Fitting a minibinder to Glutathione S-transferase U20-like

A tyrosine stands out from one helix of Glutathione S-transferase U20-like, a seed-plant protein, offering a partner both an aromatic ring and a hydroxyl group. A helical minibinder of 76 residues is modelled against the surface around it. Every structure and binding effect here comes from computation, not measurement.

Target sequence: IDASGSLTWRVKGEAQVAAKNEFITQLKLLEDELAENPFFGGETFGYMDVVFVSFASWFYAYEKSANFSIEEECPRLTAWKKRCMERESVSKNIPEPEKIYEYLCSIKRNWNME

Starting binder: SSLDDILIQFLESSDFSEDAVEEIKKLIKIIDSGSSDEEEKDKALEKFLKILEKQLESNGGGNIPQIILSIILKFL

Structure prediction before any mutation:
Amino acid sequence: IDASGSLTWRVKGEAQVAAKNEFITQLKLLEDELAENPFFGGETFGYMDVVFVSFASWFYAYEKSANFSIEEECPRLTAWKKRCMERESVSKNIPEPEKIYEYLCSIKRNWNME
Amino acid sequence: SSLDDILIQFLESSDFSEDAVEEIKKLIKIIDSGSSDEEEKDKALEKFLKILEKQLESNGGGNIPQIILSIILKFL
Repeated sequence: IDASGSLTWRVKGEAQVAAKNEFITQLKLLEDELAENPFFGGETFGYMDVVFVSFASWFYAYEKSANFSIEEECPRLTAWKKRCMERESVSKNIPEPEKIYEYLCSIKRNWNME
Repeated sequence: SSLDDILIQFLESSDFSEDAVEEIKKLIKIIDSGSSDEEEKDKALEKFLKILEKQLESNGGGNIPQIILSIILKFL
């Protein structure tokens, strides 16, 4: 199954709950891949951390759309995100979480017009 | 490495233009270099993040995170 974070914000009701639960399962698998390392690059920040932190910038929007907490479900992944954000080149270049949520809402409005 | 293969699959499956894919590959080499030039790495990181952000906006925002997760899970 390819259920993903995009389904948590694209659907509503019982389908959204199912998409949320599948997304949480996938996040836990990602968290397990981090294992005991501080970064996906191992002991140091690498390019896979760049890719995943851009994905993690959407965490707030997903949480708000489906009313759950990634910090509660995946505390090690949340700690990893905070470590990445300590790098100024990351924190300066990640959009504000609320702006990402507003962008998500605008996308949902466009789909409803279809 | 296996992580390099994951990234290549992500780029091929994500509707990035060929120009964007080539730029991302160049940026990755700078970021992963053994060099201690942190300014060059930070500039490359910034460009990489901007390319990813632009792609998310172009594709309606939802497909890139899904694609990343499915690629990661394929190699876990």

The tyrosine is the target's Y47, and binder helices 1 and 2 gather around it. Binder helix 3 runs past the target's V50, R87 and N93, while helix 4 lies along its F52 and F55. Mutations always refer to the binder, and each candidate is compared with the parent, the best design so far.

Q: What happens with E38Q and E46D in helix 3, plus L73I in helix 4?

A: The candidate is predicted to bind more weakly. In the parent, E38 forms a salt bridge with the target's R87, E46 rests on its N93, and L73 meets its Q26 and L29. The mutations remove a charge, shorten a side chain and move a branch. No reliable pose emerges, so the cause stays open.

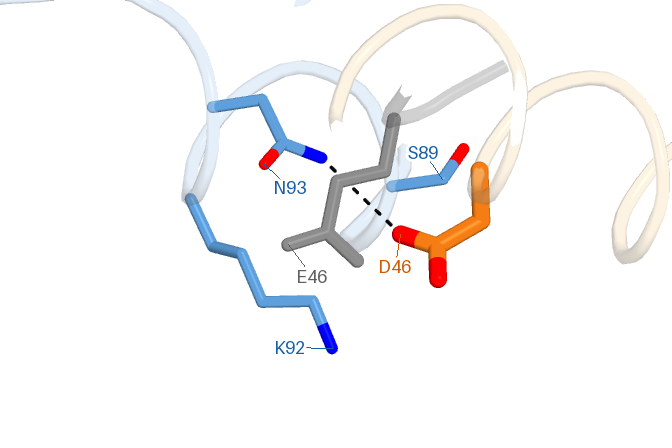
E46D near the target's S89, K92 and N93, with the old side chain gray, the new one orange and target residues blue. In every panel, a dashed line is a polar contact in that particular model; only those that persist from model to model count as bonds in the text.

Q: What about E46L alone?

A: Predicted binding is weaker, again without a dependable pose. Leucine cannot hydrogen-bond through its side chain as glutamate can, which may matter beside the target's polar N93.

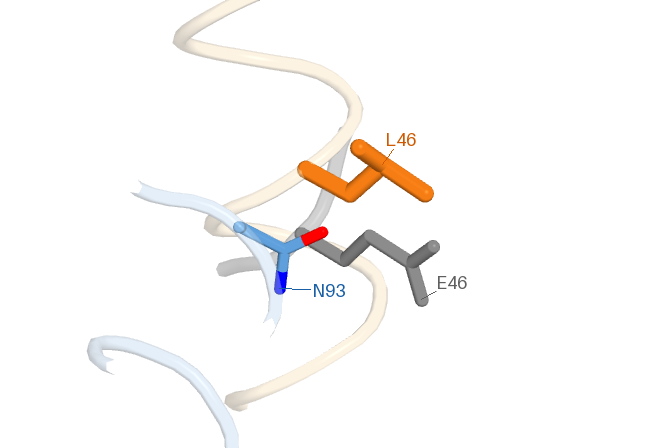
E46L beside the target's N93.

Q: How does D32L in helix 2 fare?

A: It is predicted to bind more weakly. The parent's D32 lies against the target's Y47. Leucine might seem a natural partner for a ring, but the complex becomes uncertain, suggesting that a greasier side chain is not enough here.

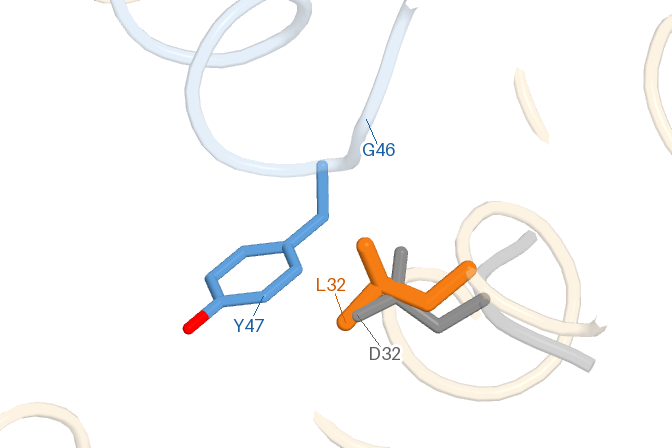
D32L, laid onto the parent's pose, near the target's G46 and Y47.

Q: And D32Q together with D42M in helix 3?

A: Weaker binding is predicted, with no trustworthy placement. Besides changing the neighbor of the target's Y47, this removes the carboxylate through which D42 pairs with the target's R87 and hydrogen-bonds to its S89. Either loss could be responsible.

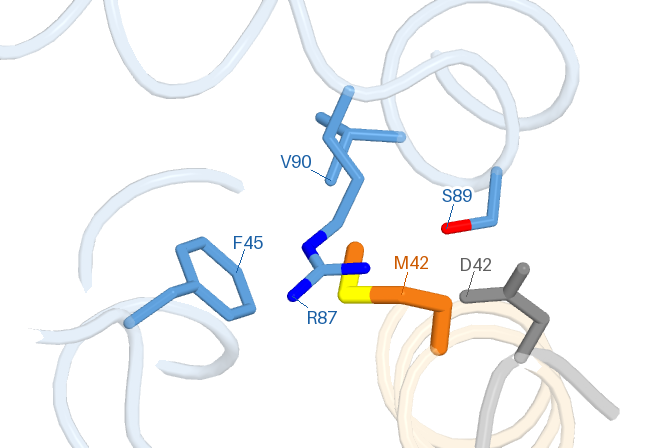
D42M, laid onto the parent's pose, near the target's R87 and S89.

Q: What follows from L49V in helix 3, I72N in helix 4 and L76V at the tail?

A: This candidate is expected to bind more weakly. In the parent, L49 touches the target's V50 and N93, I72 its F52, and L76 its L29, L30 and E33. Shorter or more polar replacements plausibly cover this largely oily surface less well, though no firm pose confirms it.

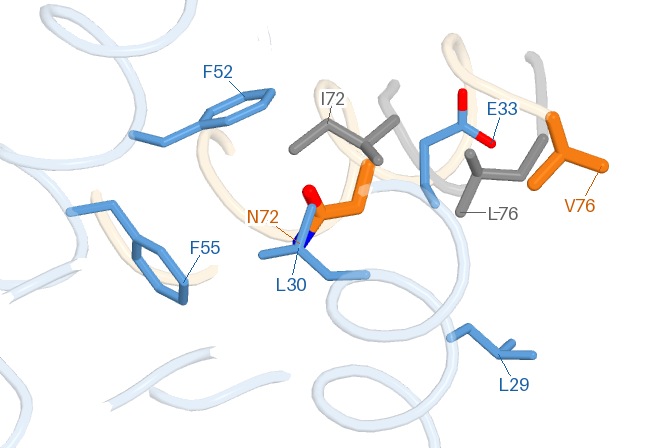
I72N and L76V, laid onto the parent's pose, near the target's L29, L30, E33 and F52.

Q: What do E46Q and, in helix 4, P65E do?

A: They are predicted to weaken binding, and the pose is unresolved. The residue beside the target's N93 loses its charge, while a charge replaces the proline lying on its F55. Their effects cannot be separated, and the starting design remains the parent.

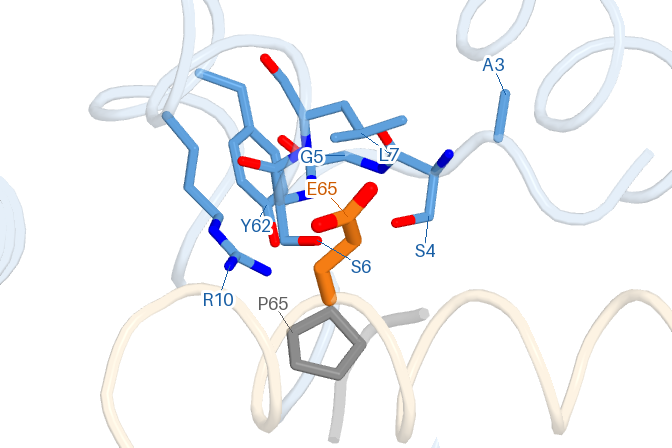
P65E, laid onto the parent's pose, near the target's S6, L7, R10 and Y62.

Q: What comes of L45A in helix 3?

A: The candidate is predicted to bind more tightly and becomes the parent. Leucine presses on the target's F45, V50, S89 and V90, whereas alanine only grazes F45 and V50. Meanwhile, binder K50 reaches the target's N93. Perhaps the smaller side chain lets the helix settle better.

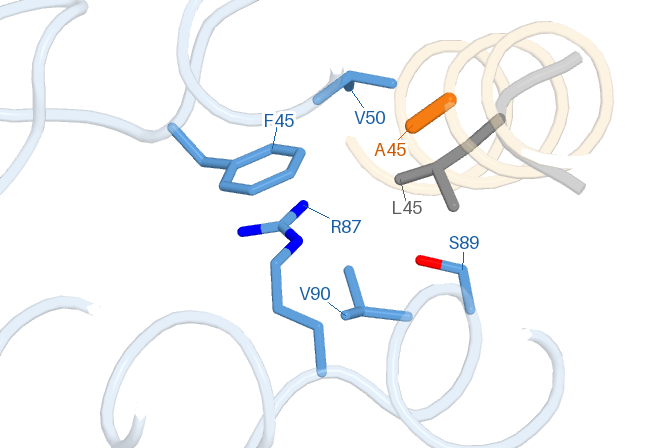
L45A among the target's F45, V50, S89 and V90.

Q: How about L7A in helix 1 with I31V in helix 2?

A: Predicted binding weakens, so both are dropped. Each smaller residue still touches the target's Y47, and V31 keeps its contact with the target's G46, but binder D4 loses its hydrogen bond to Y47. Trimming may loosen the fit around the ring.

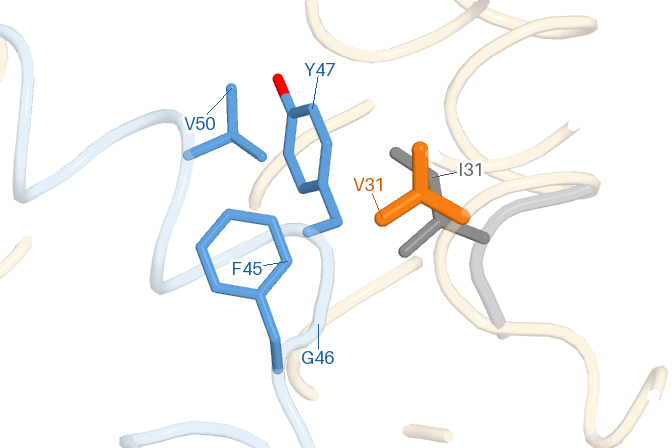
I31V beside the target's G46 and Y47.

Q: What is the effect of E53L in helix 3 with I68L in helix 4?

A: This pair is predicted to bind far more tightly and is carried forward. E53 only skims the target, whereas L53 settles on its S54, N93 and I94. L68 keeps isoleucine's contact with the target's F55 and adds its F52. Better hydrophobic packing probably outweighs the lost salt bridge between binder E38 and target R87, though neither mutation can claim the credit alone.

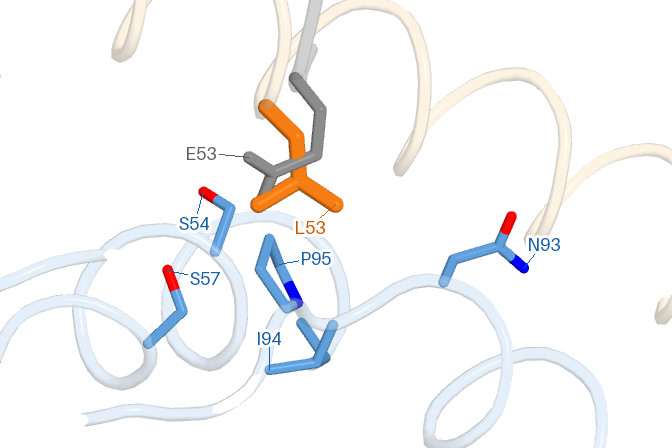
E53L near the target's S54, N93 and I94.

Q: What about D42I and Q55R in helix 3, with N63Q in helix 4?

A: The candidate is predicted to bind more weakly. Isoleucine cannot keep D42's salt bridge to the target's R87 or its hydrogen bond to S89. That is the likeliest cause, since binder position 55 has no lasting contact either way and position 63 merely shifts from brushing the target's L7 to its S6.

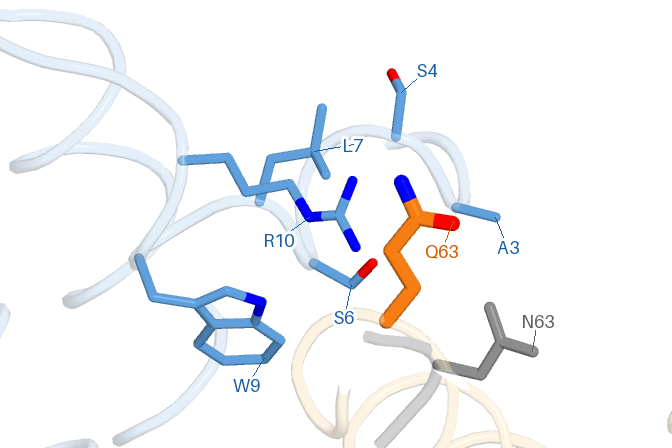
N63Q near the target's S6 and L7.

Q: How do F48V in helix 3 and L68Y and I72H in helix 4 fare together?

A: Binding is predicted to be weaker, and the pose shifts. V48 keeps the target's V50 but loses its V51. Y68 leaves the target's F52 and F55 for L29 and L30, hydrogen-bonding to the L29 backbone. H72 gives up isoleucine's hold on the target's Q26, L29 and L30. The new bond apparently does not repay the disrupted packing.

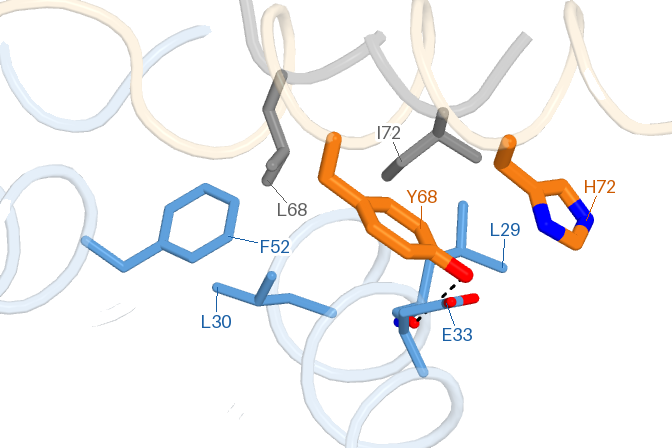
L68Y and I72H near the target's L29, L30 and F52, with the parent laid onto the new pose.

Q: What does L56I in helix 3 do?

A: Predicted binding is about the same, and the parent stays. The side chain keeps the target's S54 and trades its F55 for W58, while binder P65 picks up F55. Exchanging aromatic partners seems an even trade.

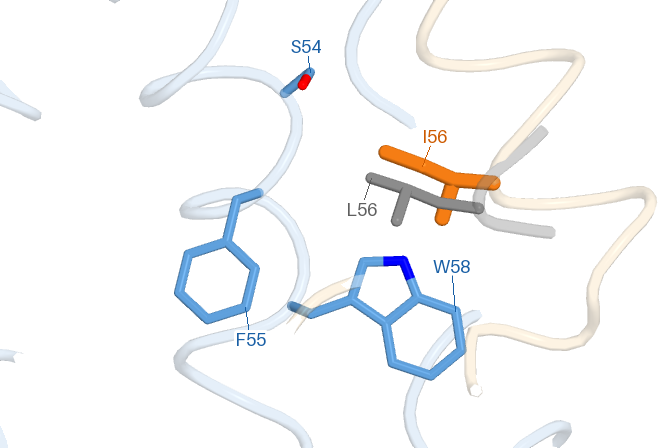
L56I near the target's S54, F55 and W58.

Q: And D15F in a loop, with E57M in helix 3?

A: The pair is predicted to bind about as tightly as the parent and is not kept. Position 15 has no stable target contact before or after. M57 retains glutamate's packing and backbone hydrogen bond with the target's Y103 and adds its W58, with no evident payoff.

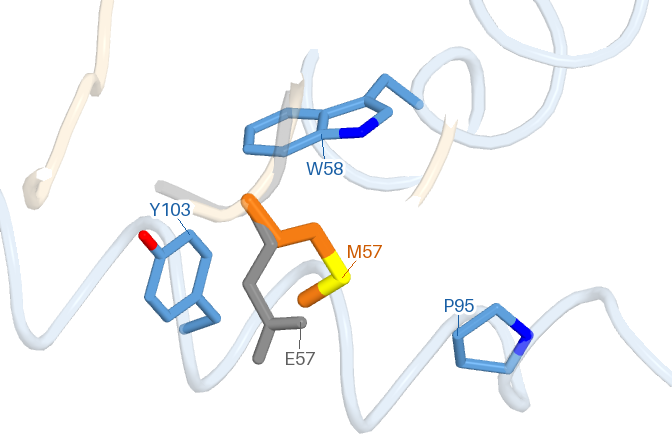
E57M near the target's W58 and Y103.

Q: What happens with L3Y in helix 1 and K50M in helix 3?

A: Little changes in predicted binding, so the parent stands. Y3 adds the target's Y47 to leucine's contact with M48, and M50 lies on the target's N93 as lysine does. The lysine's charge appears dispensable in this combination.

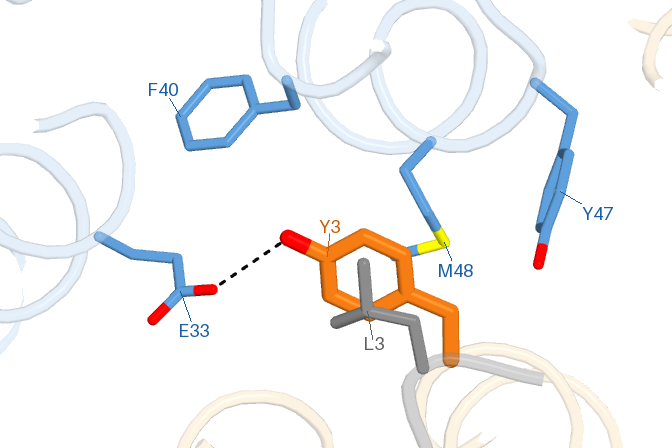
L3Y beside the target's Y47 and M48.

Q: How does F48I fare by itself?

A: It is predicted to bind far more weakly. Phenylalanine spans the target's V50 and V51, while isoleucine, like valine earlier, reaches only V50. The broad ring probably fills space that these smaller, branched side chains cannot.

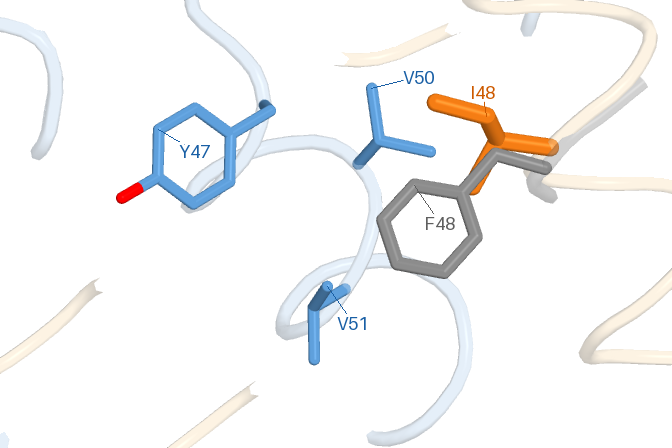
F48I near the target's Y47, V50 and V51.

Q: What about P65Q?

A: Predicted binding is essentially unchanged, and the parent is retained. In this parent, proline touches the target's L7 and F23 and makes a backbone hydrogen bond with its Q26. Glutamine keeps F23 and bonds to the target's G5 backbone instead, seemingly a fair exchange.

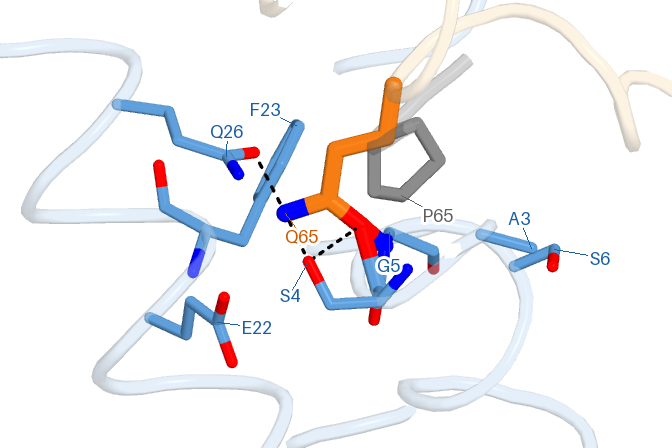
P65Q near the target's G5, F23 and Q26.

Q: What if L52I in helix 3 joins L56I and P65Q?

A: The candidate is predicted to bind more tightly and becomes the parent. I52 keeps leucine's contacts with the target's V50, V51 and S54. I56 moves from the target's S54 and F55 to W58, and Q65 now lies on F55 and W58. Binder L3 gains the target's E33, F40 and F52, although E57 loses its bond to the target's Y103. L56I and P65Q are each neutral alone, so the gain may come from L52I or from the combination.

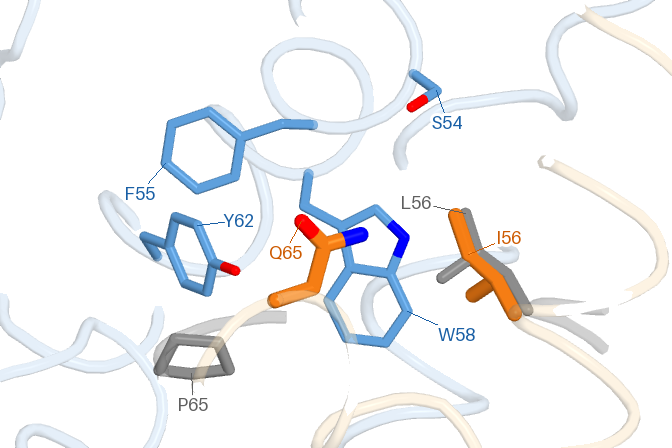
P65Q and L56I near the target's F55 and W58, with the parent laid onto the new pose.

Q: What follows from L3I with I52F?

A: Far weaker binding is predicted. L3 nestles among the target's E33, F40, M48 and F52, but I3 only grazes its Y47. Binder F52 keeps the target's V51 and loses V50 and S54, while binder I6 and L7 come off the target's M48. A bulky ring or an altered branch may unseat helix 1.

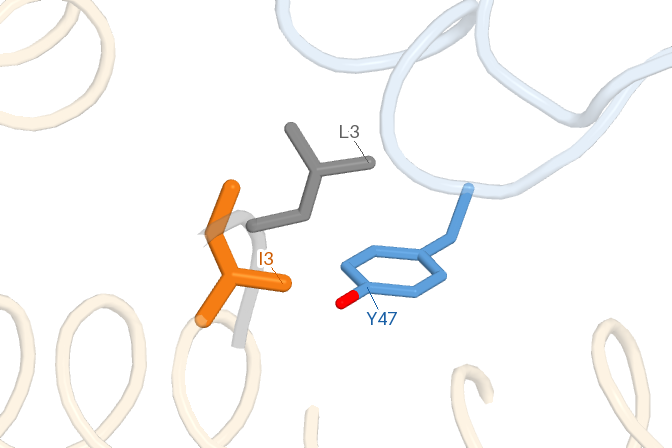
L3I near the target's Y47, with the parent laid onto the new pose.

The best design carries L45A, L52I, E53L, L56I, P65Q and I68L. It has a confidently modelled interface and is predicted to bind far more tightly than the start.

Final binder: SSLDDILIQFLESSDFSEDAVEEIKKLIKIIDSGSSDEEEKDKAAEKFLKIILKQIESNGGGNIQQILLSIILKFL

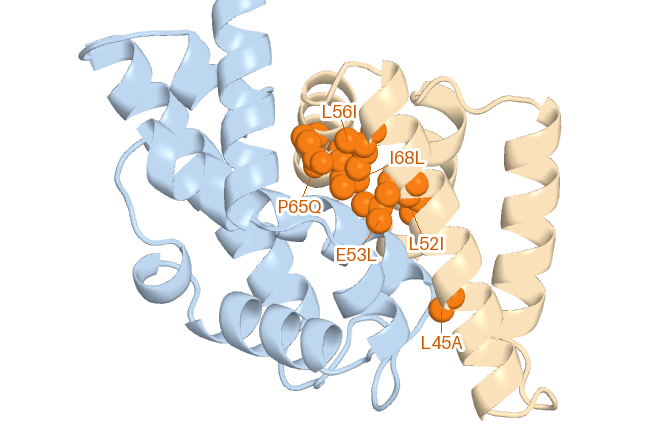
The final complex, with the target pale blue, the binder pale orange and side chains that differ from the start as orange spheres.

The predictions favor a closely fitted hydrophobic center. On the binder, that means phenylalanine at 48 over the target's V50 and V51, a small alanine at 45, and aliphatic residues at 49, 52 and 53 along the target's V50, S54 and I94. Binder L3, L68, I72 and L76 cover the patch around the target's L30 and F52, while I56 and Q65 meet its W58.

Around the edge, they favor keeping binder L7, I31 and D32 about the target's Y47, D42 opposite its R87 and S89, and E46 near its K92 and N93. They argue most directly against isoleucine at binder position 48 and leucine at 32 or 46. On evidence from combined mutations, they also discourage removing D42's charge, making 72 polar, or pairing isoleucine at 3 with a ring at 52.